Biochemist: An arginine on a target loop, beside a largely hydrophobic helical surface, stands out at this site. The target is a cyclic nucleotide-binding protein from Azorhizobium, possibly just one domain of it.

Target sequence: MSLDQDVVLLQSVPTFRALSAEALRALAISVEERRLSPGEVLFRAGEPADCGYVVRTGRIEVFTAKGDRRAQRLEVTPGGLVGEMALILERPRPADAVAIDAATVLRIPRTTFLRVLESFPEAAVELRKLIAQRVETVLRSLDGLRDKLETPVRPPARKG

Starting minibinder: MKEKIKKLIDKFKDFAKKIMDGEGSDEEELEELVEAAKEDEELYILAQQAVFYLLVFFVLSKF

The predicted pose of the binder on its target:
């Protein structure tokens, strides 16, 4: 797969749209291809995480295990990002990821991603703005939950 | 129970203010708040989202 094809693939990732073409090329130079057989585990919940993945071909299922069942299932197709938290944060994987069929993914190390942000600080600014908006959205949702706890307030009983 | 949930929400908002103002983060305390929220499904989902985005914001603020 050529560098140009990898740049086009990375451009299709919504998260990476904050990156300039130059930043995307810098990222594409450092990605590593990994091939997966059907049913092969990409990662398991609780494992240390140091990278994210972009799906090039095939499909990856992301899910949380609930006993013998899979919960919160998400199918990620080509152009989708898997394990994106690990591009920024050093935290254990929150979910399992397993290939549904034969797949190829591009591995993006956290150190590579952060180095690209250092080299292209305008991308970090744009990402920070997007994340700040998401923080504000979650905070508004928390306020909504608090209001819900107070909204069906019954008048106190009168003492005679 | 309602008071415990309101107190947890207030703690999340306090941590969010500290992080957004550049005062750093205490990842262990954020995780404790998420665990405390575990028994209320709606709060737990929001708490996990809050911790994720706040920690990402903290890291991005250093660039």
């Amino acid at each position: 797969m050529s560098l140009d094809q990898d740049v086009v693939l990375l451009q299709s990732v919504p998260t990476f749209r904050a990156l300039s073409a130059e930043a995307l090329r810098a990222l594409a130079i450092s990605v590593e291809e990994r091939r997966l057989s059907p049913g092969e585990v990409l990662f398991r919940a609780g494992e240390p995480a140091d990278c994210g993945y972009v799906v090039r071909t095939g499909r990856i299922e992301v899910f949380t295990a609930k006993g013998d069942r899979r919960a919160q299932r998400l199918e990620v197709t080509p152009g989708g990002l898997v394990g994106e938290m690990a591009l920024i944060l050093e935290r254990p994987r929150p979910a399992d990821a397993v290939a549904i069929d034969a797949a190829t993914v591009l591995r993006i190390p956290r150190t590579t991603f952060l180095r690209v942000l250092e080299s292209f600080p305008e991308a970090a600014v744009e990402l920070r703005k997007l994340i700040a908006q998401r923080v504000e959205t979650v905070l508004r949702s928390l306020d909504g939950l608090r209001d819900k706890l107070e909204t069906p307030v019954r008048p106190p009983a009168r003492k005679g | 129970m309602k008071e415990k949930i309101k107190k947890l929400i207030d703690k999340f908002k306090d941590f969010a203010k500290k992080i957004m103002d550049g005062e750093g983060s205490d990842e262990e305390e954020l995780e404790e708040l998420v665990e405390a929220a575990k028994e209320d499904e709606e709060l737990y989902i929001l708490a996990q989202q809050a911790v994720f985005y706040l920690l990402v914001f903290f890291v991005l603020s250093k660039f």

Structural biologist: That is Arg91, which pairs with the binder's Glu27 and Glu31 on helix 2. Binder helices 1 and 3 make most other contacts. The binder ends at Phe63, so every higher number belongs to the target. All structures and binding outcomes here are computed predictions, not assay results.

Biochemist: Is K6I/M20L/V59R expected to increase affinity?

Structural biologist: Yes, an increase is expected, and this candidate becomes the incumbent. On helix 1, Ile6 keeps the lysine's contacts with the target's Leu149 and Glu150 and adds Arg146. Removing a positive charge near that arginine may help. Leu20 and Arg59 keep their predecessors' partners, while Leu60 loses a backbone hydrogen bond to Arg128. No single mutation can take the credit.

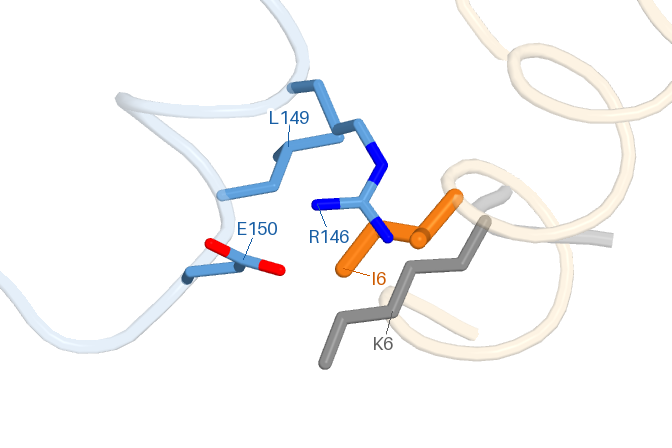
K6I beside Arg146, Leu149 and Glu150, with the old side chain gray, the new one orange and target residues blue. In every panel, a dashed line is a polar contact in that particular model; the text counts only contacts that most of the models share.

Biochemist: Does I9P/A16V/F52Y bring stronger binding than the incumbent's?

Structural biologist: No, predicted binding weakens sharply. Pro9 loses the target's Leu145, and proline, lacking an amide hydrogen, probably disturbs helix 1. Val16 adds Val135, but on helix 3, Tyr52 keeps only Met85, losing Leu89.

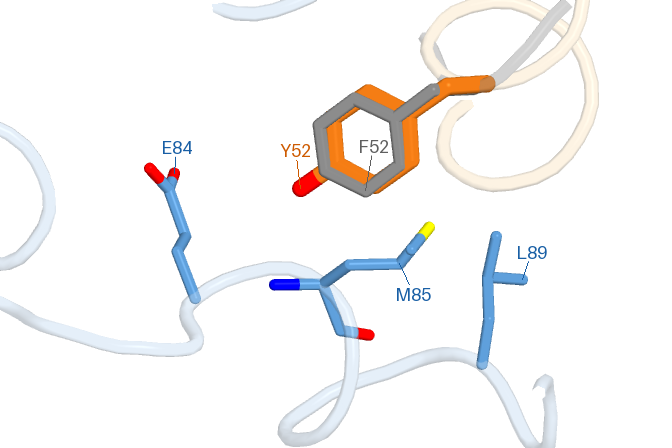
F52Y near the target's Glu84, Met85 and Leu89.

Biochemist: Is the K13M/E42S/L46N/F63L candidate a poorer binder?

Structural biologist: Yes, far poorer in the prediction. Met13 and Ser42 give up salt bridges to the target's Asp143 and Lys148. Asn46 puts a polar group against Leu142 and loses Val138 and Ser141, while Leu63, at the binder's tip, loses Leu114 and Ala124. Any of these could contribute.

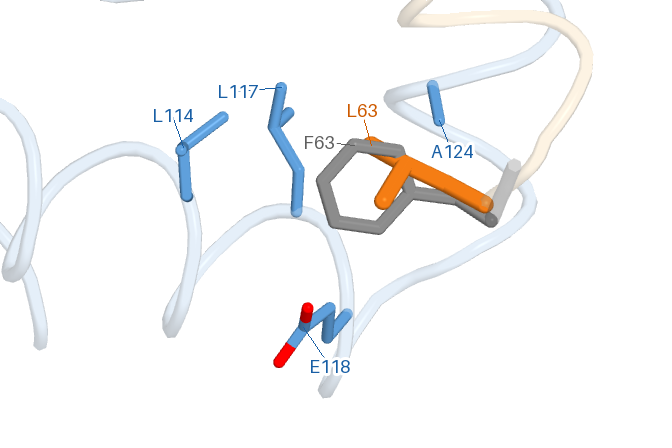
F63L with the target's Leu114, Leu117, Glu118 and Ala124.

Biochemist: Does L46M/F57I/F63P reduce affinity?

Structural biologist: Yes, computed affinity seems to fall steeply. Met46, though hydrophobic, also loses the target's Val138, and Pro63 makes no lasting contact where phenylalanine covered a mostly nonpolar patch. Ile57 adds Ile131, evidently without compensating.

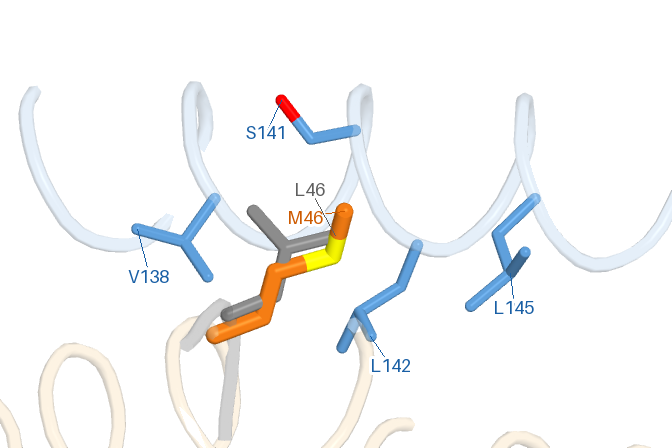
L46M beside the target's Val138, Ser141, Leu142 and Leu145.

Biochemist: Quick check on A50G/F52G/F57I: gain, loss or wash?

Structural biologist: A predicted wash, so the incumbent stays. Gly50, like alanine, only grazes the target's Val138. Gly52 largely releases Met85 and Leu89, but Tyr53 picks up Met85, and Ile57 again adds Ile131. The ring at 52 looks dispensable, and the previous loss more likely came from position 46 or 63.

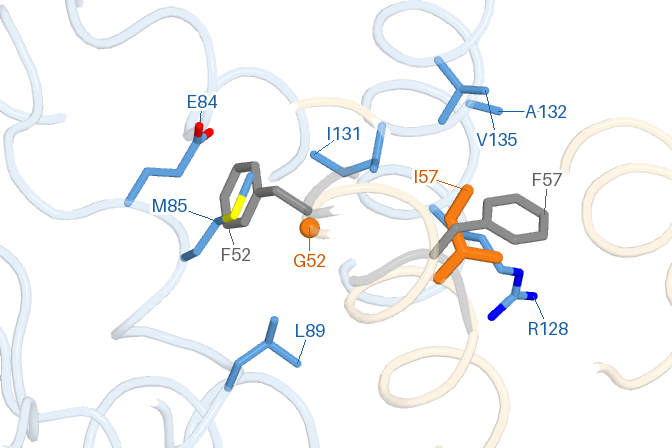
F57I and F52G among the target's Glu84, Met85, Leu89, Arg128, Ile131, Ala132 and Val135.

Biochemist: Should we expect higher affinity from I6Y/A16D/F57E?

Structural biologist: No, a decrease is expected. Tyr6 loses the target's Leu149, Asp16 hardly reaches Leu139, and Glu57 exchanges Arg128 and Ala132 for Val135. Both new carboxylates face hydrophobic residues without a salt bridge, so shedding their water is probably costly.

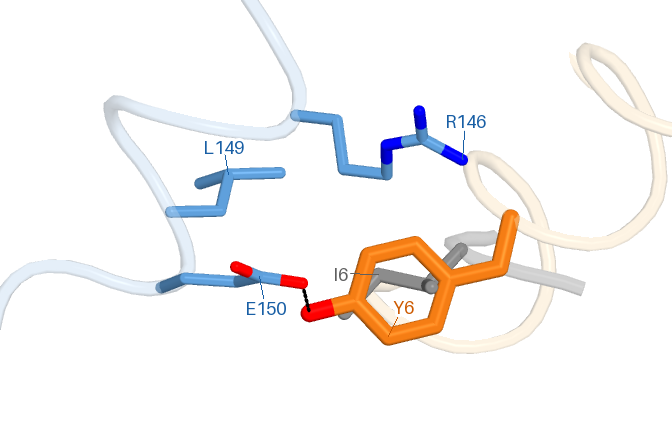
I6Y beside the target's Arg146, Leu149 and Glu150.

Biochemist: Does D40H/A50L/V51Q/F52D strengthen binding?

Structural biologist: Yes, modelled binding is stronger, and this is the new incumbent. His40, in a binder loop, settles against the target's Leu145, which aspartate only brushed. Leu50 reaches Val138 and Leu139. Gln51 hydrogen-bonds to Arg91, where valine had no stable contact, and Asp52 forms a salt bridge with that arginine while retaining Met85. Glu31 loses its own bridge to Arg91. Fuller packing and new polar partners are both plausible contributors.

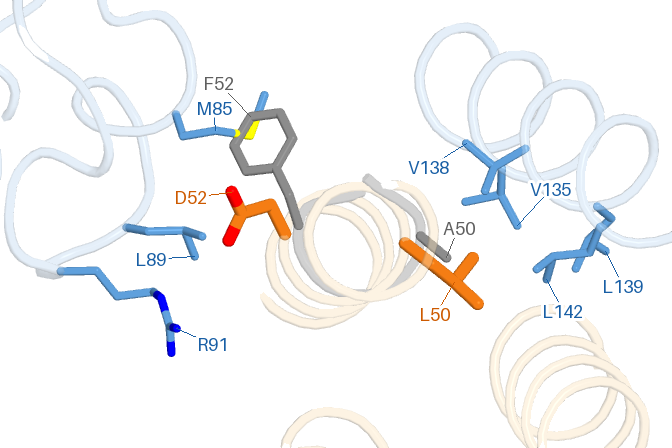
F52D and A50L with the target's Met85, Leu89, Arg91, Val135, Val138, Leu139 and Leu142.

Biochemist: Is E42Y/I45D/V56K/L60I a poorer binder than that incumbent?

Structural biologist: No, it is predicted to be equivalent. Tyr42 loses the bridge to the target's Lys148, and Asp45 leaves Gln72. In exchange, Lys56 pairs with Glu84 and Ile60 adds Ile88 and Ile131. Arg91 switches from Asp52 back to Glu31. Gains and losses may cancel, and neither lost bridge appears indispensable.

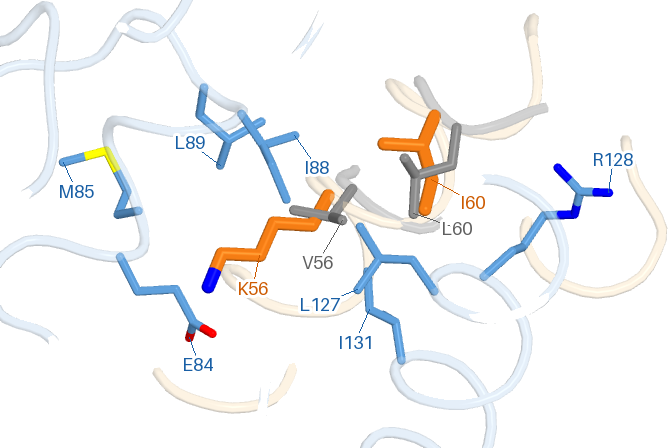
L60I and V56K among the target's Glu84, Met85, Ile88, Leu89, Leu127, Arg128 and Ile131.

Biochemist: Does I45L/V56A/F63M lower affinity?

Structural biologist: No, predicted affinity seems steady. Leu45 still meets the target's Gln72, and Ala56 loses Ile131 but keeps Ile88 and Leu89. Met63 retains just Leu117 and Glu118, as Leu63 did, so those lost contacts alone don't explain that earlier drop.

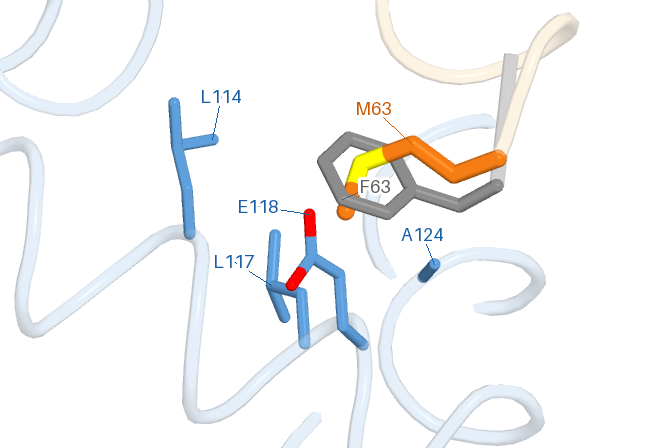
F63M with the target's Leu114, Leu117, Glu118 and Ala124.

Biochemist: And I45V/L50M/V56G: gain, loss or wash?

Structural biologist: A wash, as computed. Val45 keeps the target's Gln72, and flexible Met50 adds Val135 to Val138 and Leu139. Gly56 gives up most of valine's packing, while Leu60 gains Ile88. Position 56 seems to need little bulk.

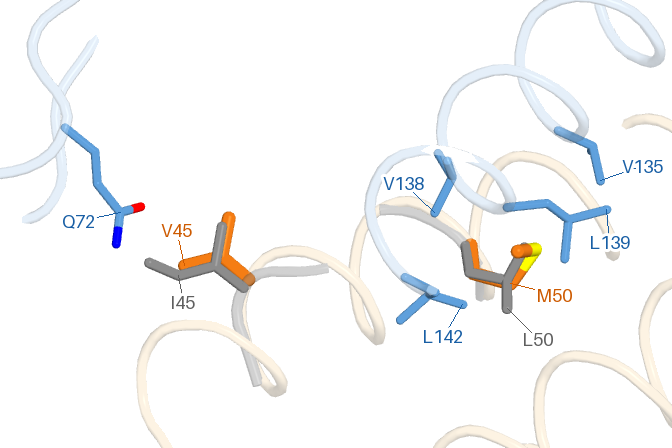
L50M and I45V near the target's Gln72, Val135, Val138, Leu139 and Leu142.

Biochemist: Is L50F/Q51M/Y53E expected to raise affinity?

Structural biologist: No, a large decrease is expected. Phe50 touches the same target residues as leucine, but Met51 loses the hydrogen bond to Arg91. Glu53 gains a salt bridge with Arg134 while abandoning Met85, Ile131 and Val138. The new charge pair apparently cannot offset the other changes.

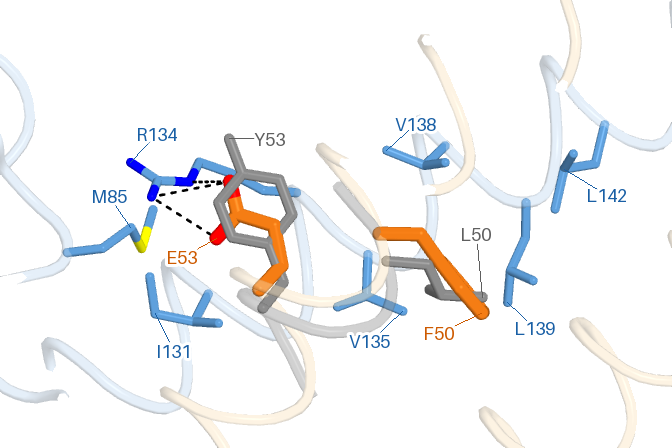
Y53E and L50F among the target's Met85, Ile131, Arg134, Val135, Val138, Leu139 and Leu142.

Biochemist: Does L46Y/L50F/D52N/V56S bind more tightly than the incumbent?

Structural biologist: No, modelled binding weakens. Tyr46 loses the target's Val138, neutral Asn52 loses the Arg91 bridge, and Ser56 keeps only Ile88. Phe50 again preserves leucine's contacts. Its rigid ring may fit poorly, though the contacts don't show that.

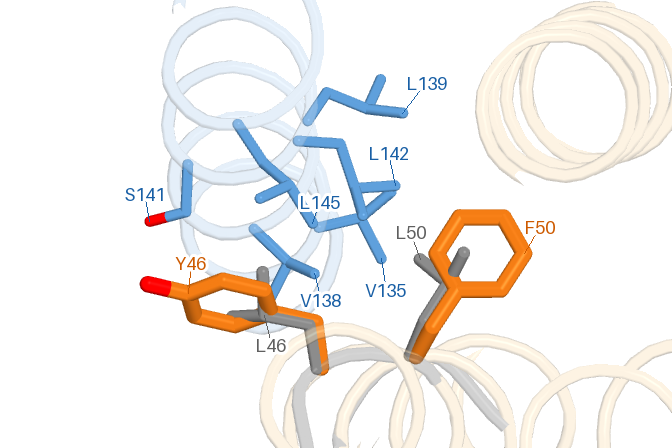
L46Y and L50F against the target's Val135, Val138, Leu139, Ser141, Leu142 and Leu145.

Biochemist: Is the F12I/L50S/L55R candidate a weaker binder?

Structural biologist: No, the prediction makes it equivalent. Ile12, like phenylalanine, only skims the target's Leu142. Ser50 sheds most of leucine's packing, and Arg55 keeps Leu89 but brings positive charge near Arg91. The contacts don't explain this tolerance, which cautions against crediting Leu50 alone for the earlier gain.

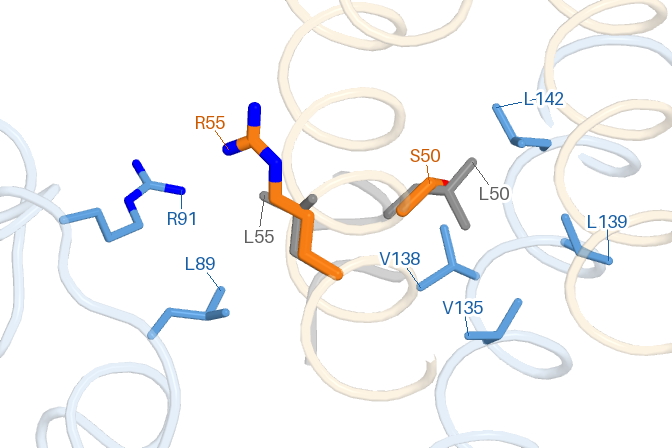
L50S and L55R with the target's Leu89, Arg91, Val135, Val138, Leu139 and Leu142.

Biochemist: Does H40N/I45L/F63M cost any affinity?

Structural biologist: No, computed affinity seems to hold. Asn40 loosens the contact with the target's Leu145, Leu45 keeps Gln72, and Met63 covers Leu114, Leu117 and Glu118, missing Ala124. A long, pliable hydrophobic chain seems an adequate substitute for the terminal ring.

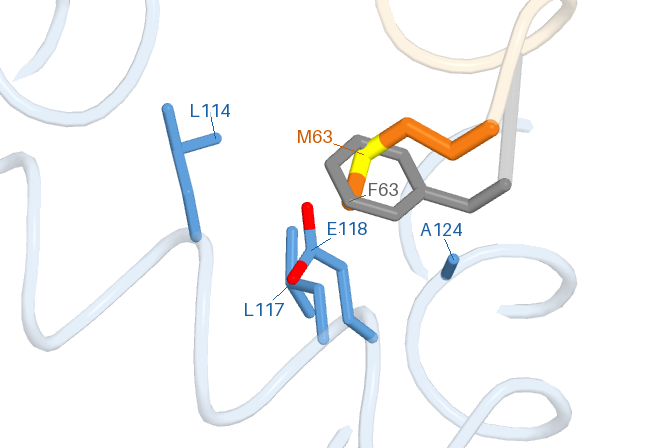
F63M beside the target's Leu114, Leu117, Glu118 and Ala124.

Biochemist: How about H40R/R59F/S61D: gain, loss or wash?

Structural biologist: A predicted wash. Arg40 makes only glancing contact with the target's Leu145. Near the end of helix 3, Asp61 turns serine's contact with Arg128 into a salt bridge, and Phe59 keeps Ile88 and gains Leu114. Phe63 loses Leu114, however, so that packing may simply be redistributed.

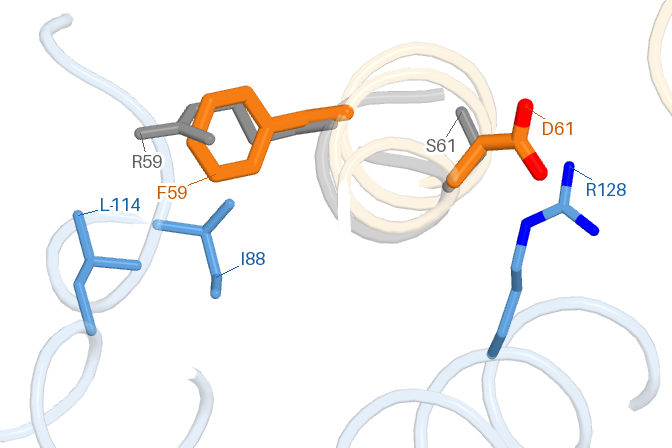
R59F and S61D near the target's Ile88, Leu114 and Arg128.

Biochemist: Is an affinity increase expected from K2L/K13R/E42F/L50F?

Structural biologist: No, a steep decrease is expected. Leu2 gains firmer contact with the target's Leu149. Arg13 keeps the Asp143 bridge but approaches Arg146, which could repel it, and Phe42 loses the Lys148 bridge. Phe50 keeps its partners, yet neighboring Leu46 loses Val138, perhaps through crowding.

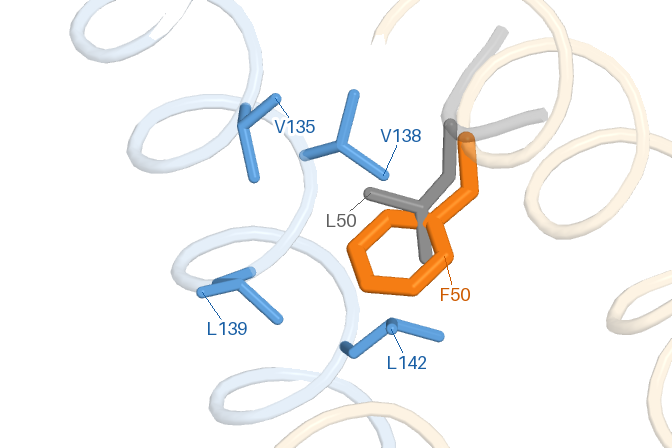
L50F against the target's Val135, Val138, Leu139 and Leu142.

Biochemist: Does A16I/L46P/D52V/L60I give stronger binding?

Structural biologist: No, predicted binding is weaker. Pro46 loses the target's Val138 and Ser141 and probably distorts helix 3; nearby, His40 loses Leu145 and Glu42 loses Lys148. Val52 cannot pair with Arg91. Ile16 adds Val135, though Leu20 loses it, and Ile60 adds Ile88.

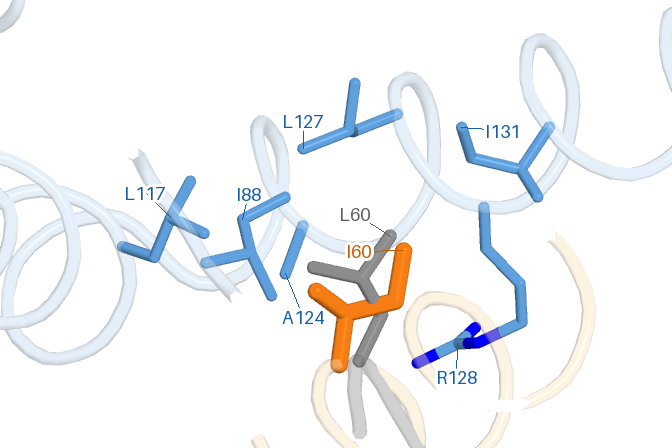
L60I among the target's Ile88, Leu117, Ala124, Leu127, Arg128 and Ile131.

Biochemist: Is E27I/L43F/L54R/F63T a poorer binder?

Structural biologist: Yes, much poorer in the model. Ile27 forfeits its bridge to the target's Arg91, Phe43 scarcely reaches Leu145, and Arg54 leaves Val135. Small, polar Thr63 loses Leu114 and Glu118. His40 and Glu42 also release Leu145, so the damage appears widespread.

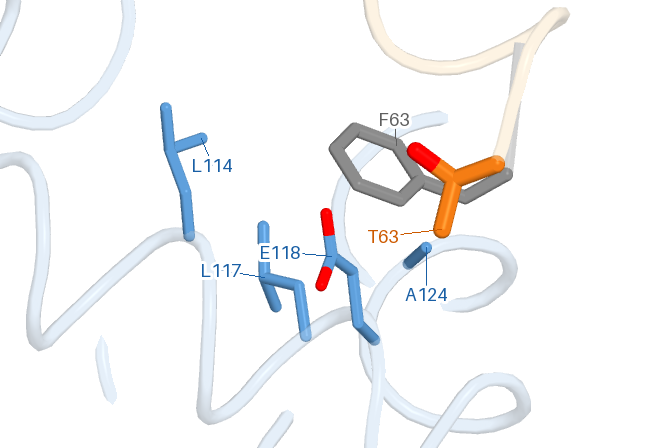
F63T with the target's Leu114, Leu117, Glu118 and Ala124.

Biochemist: Does Y53D/V56A/F63M reduce affinity?

Structural biologist: No, predicted affinity seems unchanged. Asp53 loses the target's Met85 and Val138 but forms a salt bridge with Arg134 and, unlike Glu53, keeps Ile131. Ala56 holds only Ile88, and Met63 misses just Ala124. Tyrosine therefore seems replaceable at 53, and the Glu53 candidate may have suffered from its companion mutations.

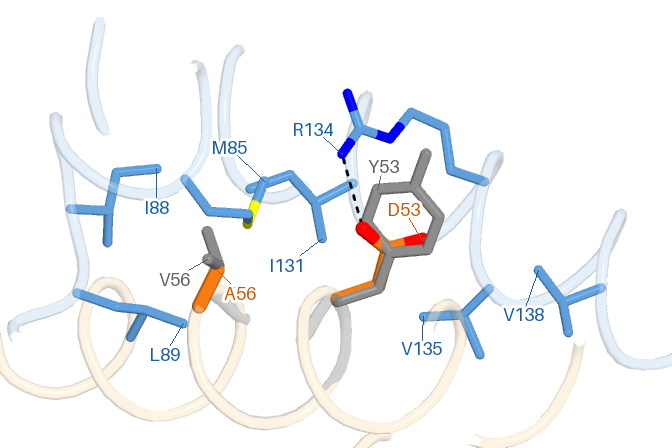
Y53D and V56A among the target's Met85, Ile88, Leu89, Ile131, Arg134, Val135 and Val138.

Biochemist: Which design comes out best overall?

Structural biologist: The incumbent carrying K6I/M20L/V59R and D40H/A50L/V51Q/F52D. It is predicted to bind far better than the starting design, with a confidently modelled interface.

Final sequence: MKEKIIKLIDKFKDFAKKILDGEGSDEEELEELVEAAKEHEELYILAQQLQDYLLVFFRLSKF

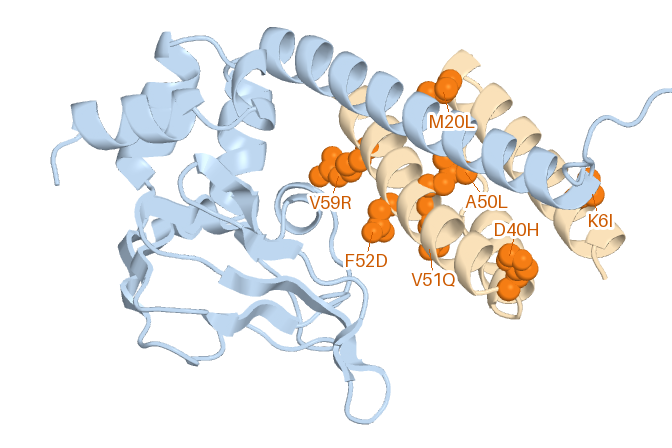
The final complex, with the target pale blue, the binder pale orange and side chains that differ from the start as orange spheres.

Biochemist: So what does this target want from a binder?

Structural biologist: The predictions favor intact helices laying nonpolar side chains along the target's stretch from Ile131 to Leu149. In the binder, that means isoleucine at 6 and 9, alanine at 16, and leucine at 20, 43, 46 and 54. Every candidate replacing Leu46 loses Val138 and fares worse. Phenylalanine or methionine at 63 suits the patch around the target's Leu117.

Around that core, they favor complementary polar groups: the binder's Asp10 for Arg146, Lys13 for Asp143, and Glu27, Gln51 and Asp52 for Arg91. Positions 40, 45, 56 and 59 accept varied side chains, and extra salt bridges bring no evident gain.

They disfavor proline within the helices, unpaired charges against hydrophobic surface, larger residues at 16, and phenylalanine at 50, where leucine, methionine and serine are all tolerated. Because the mutations come in groups, each of these preferences remains an inference.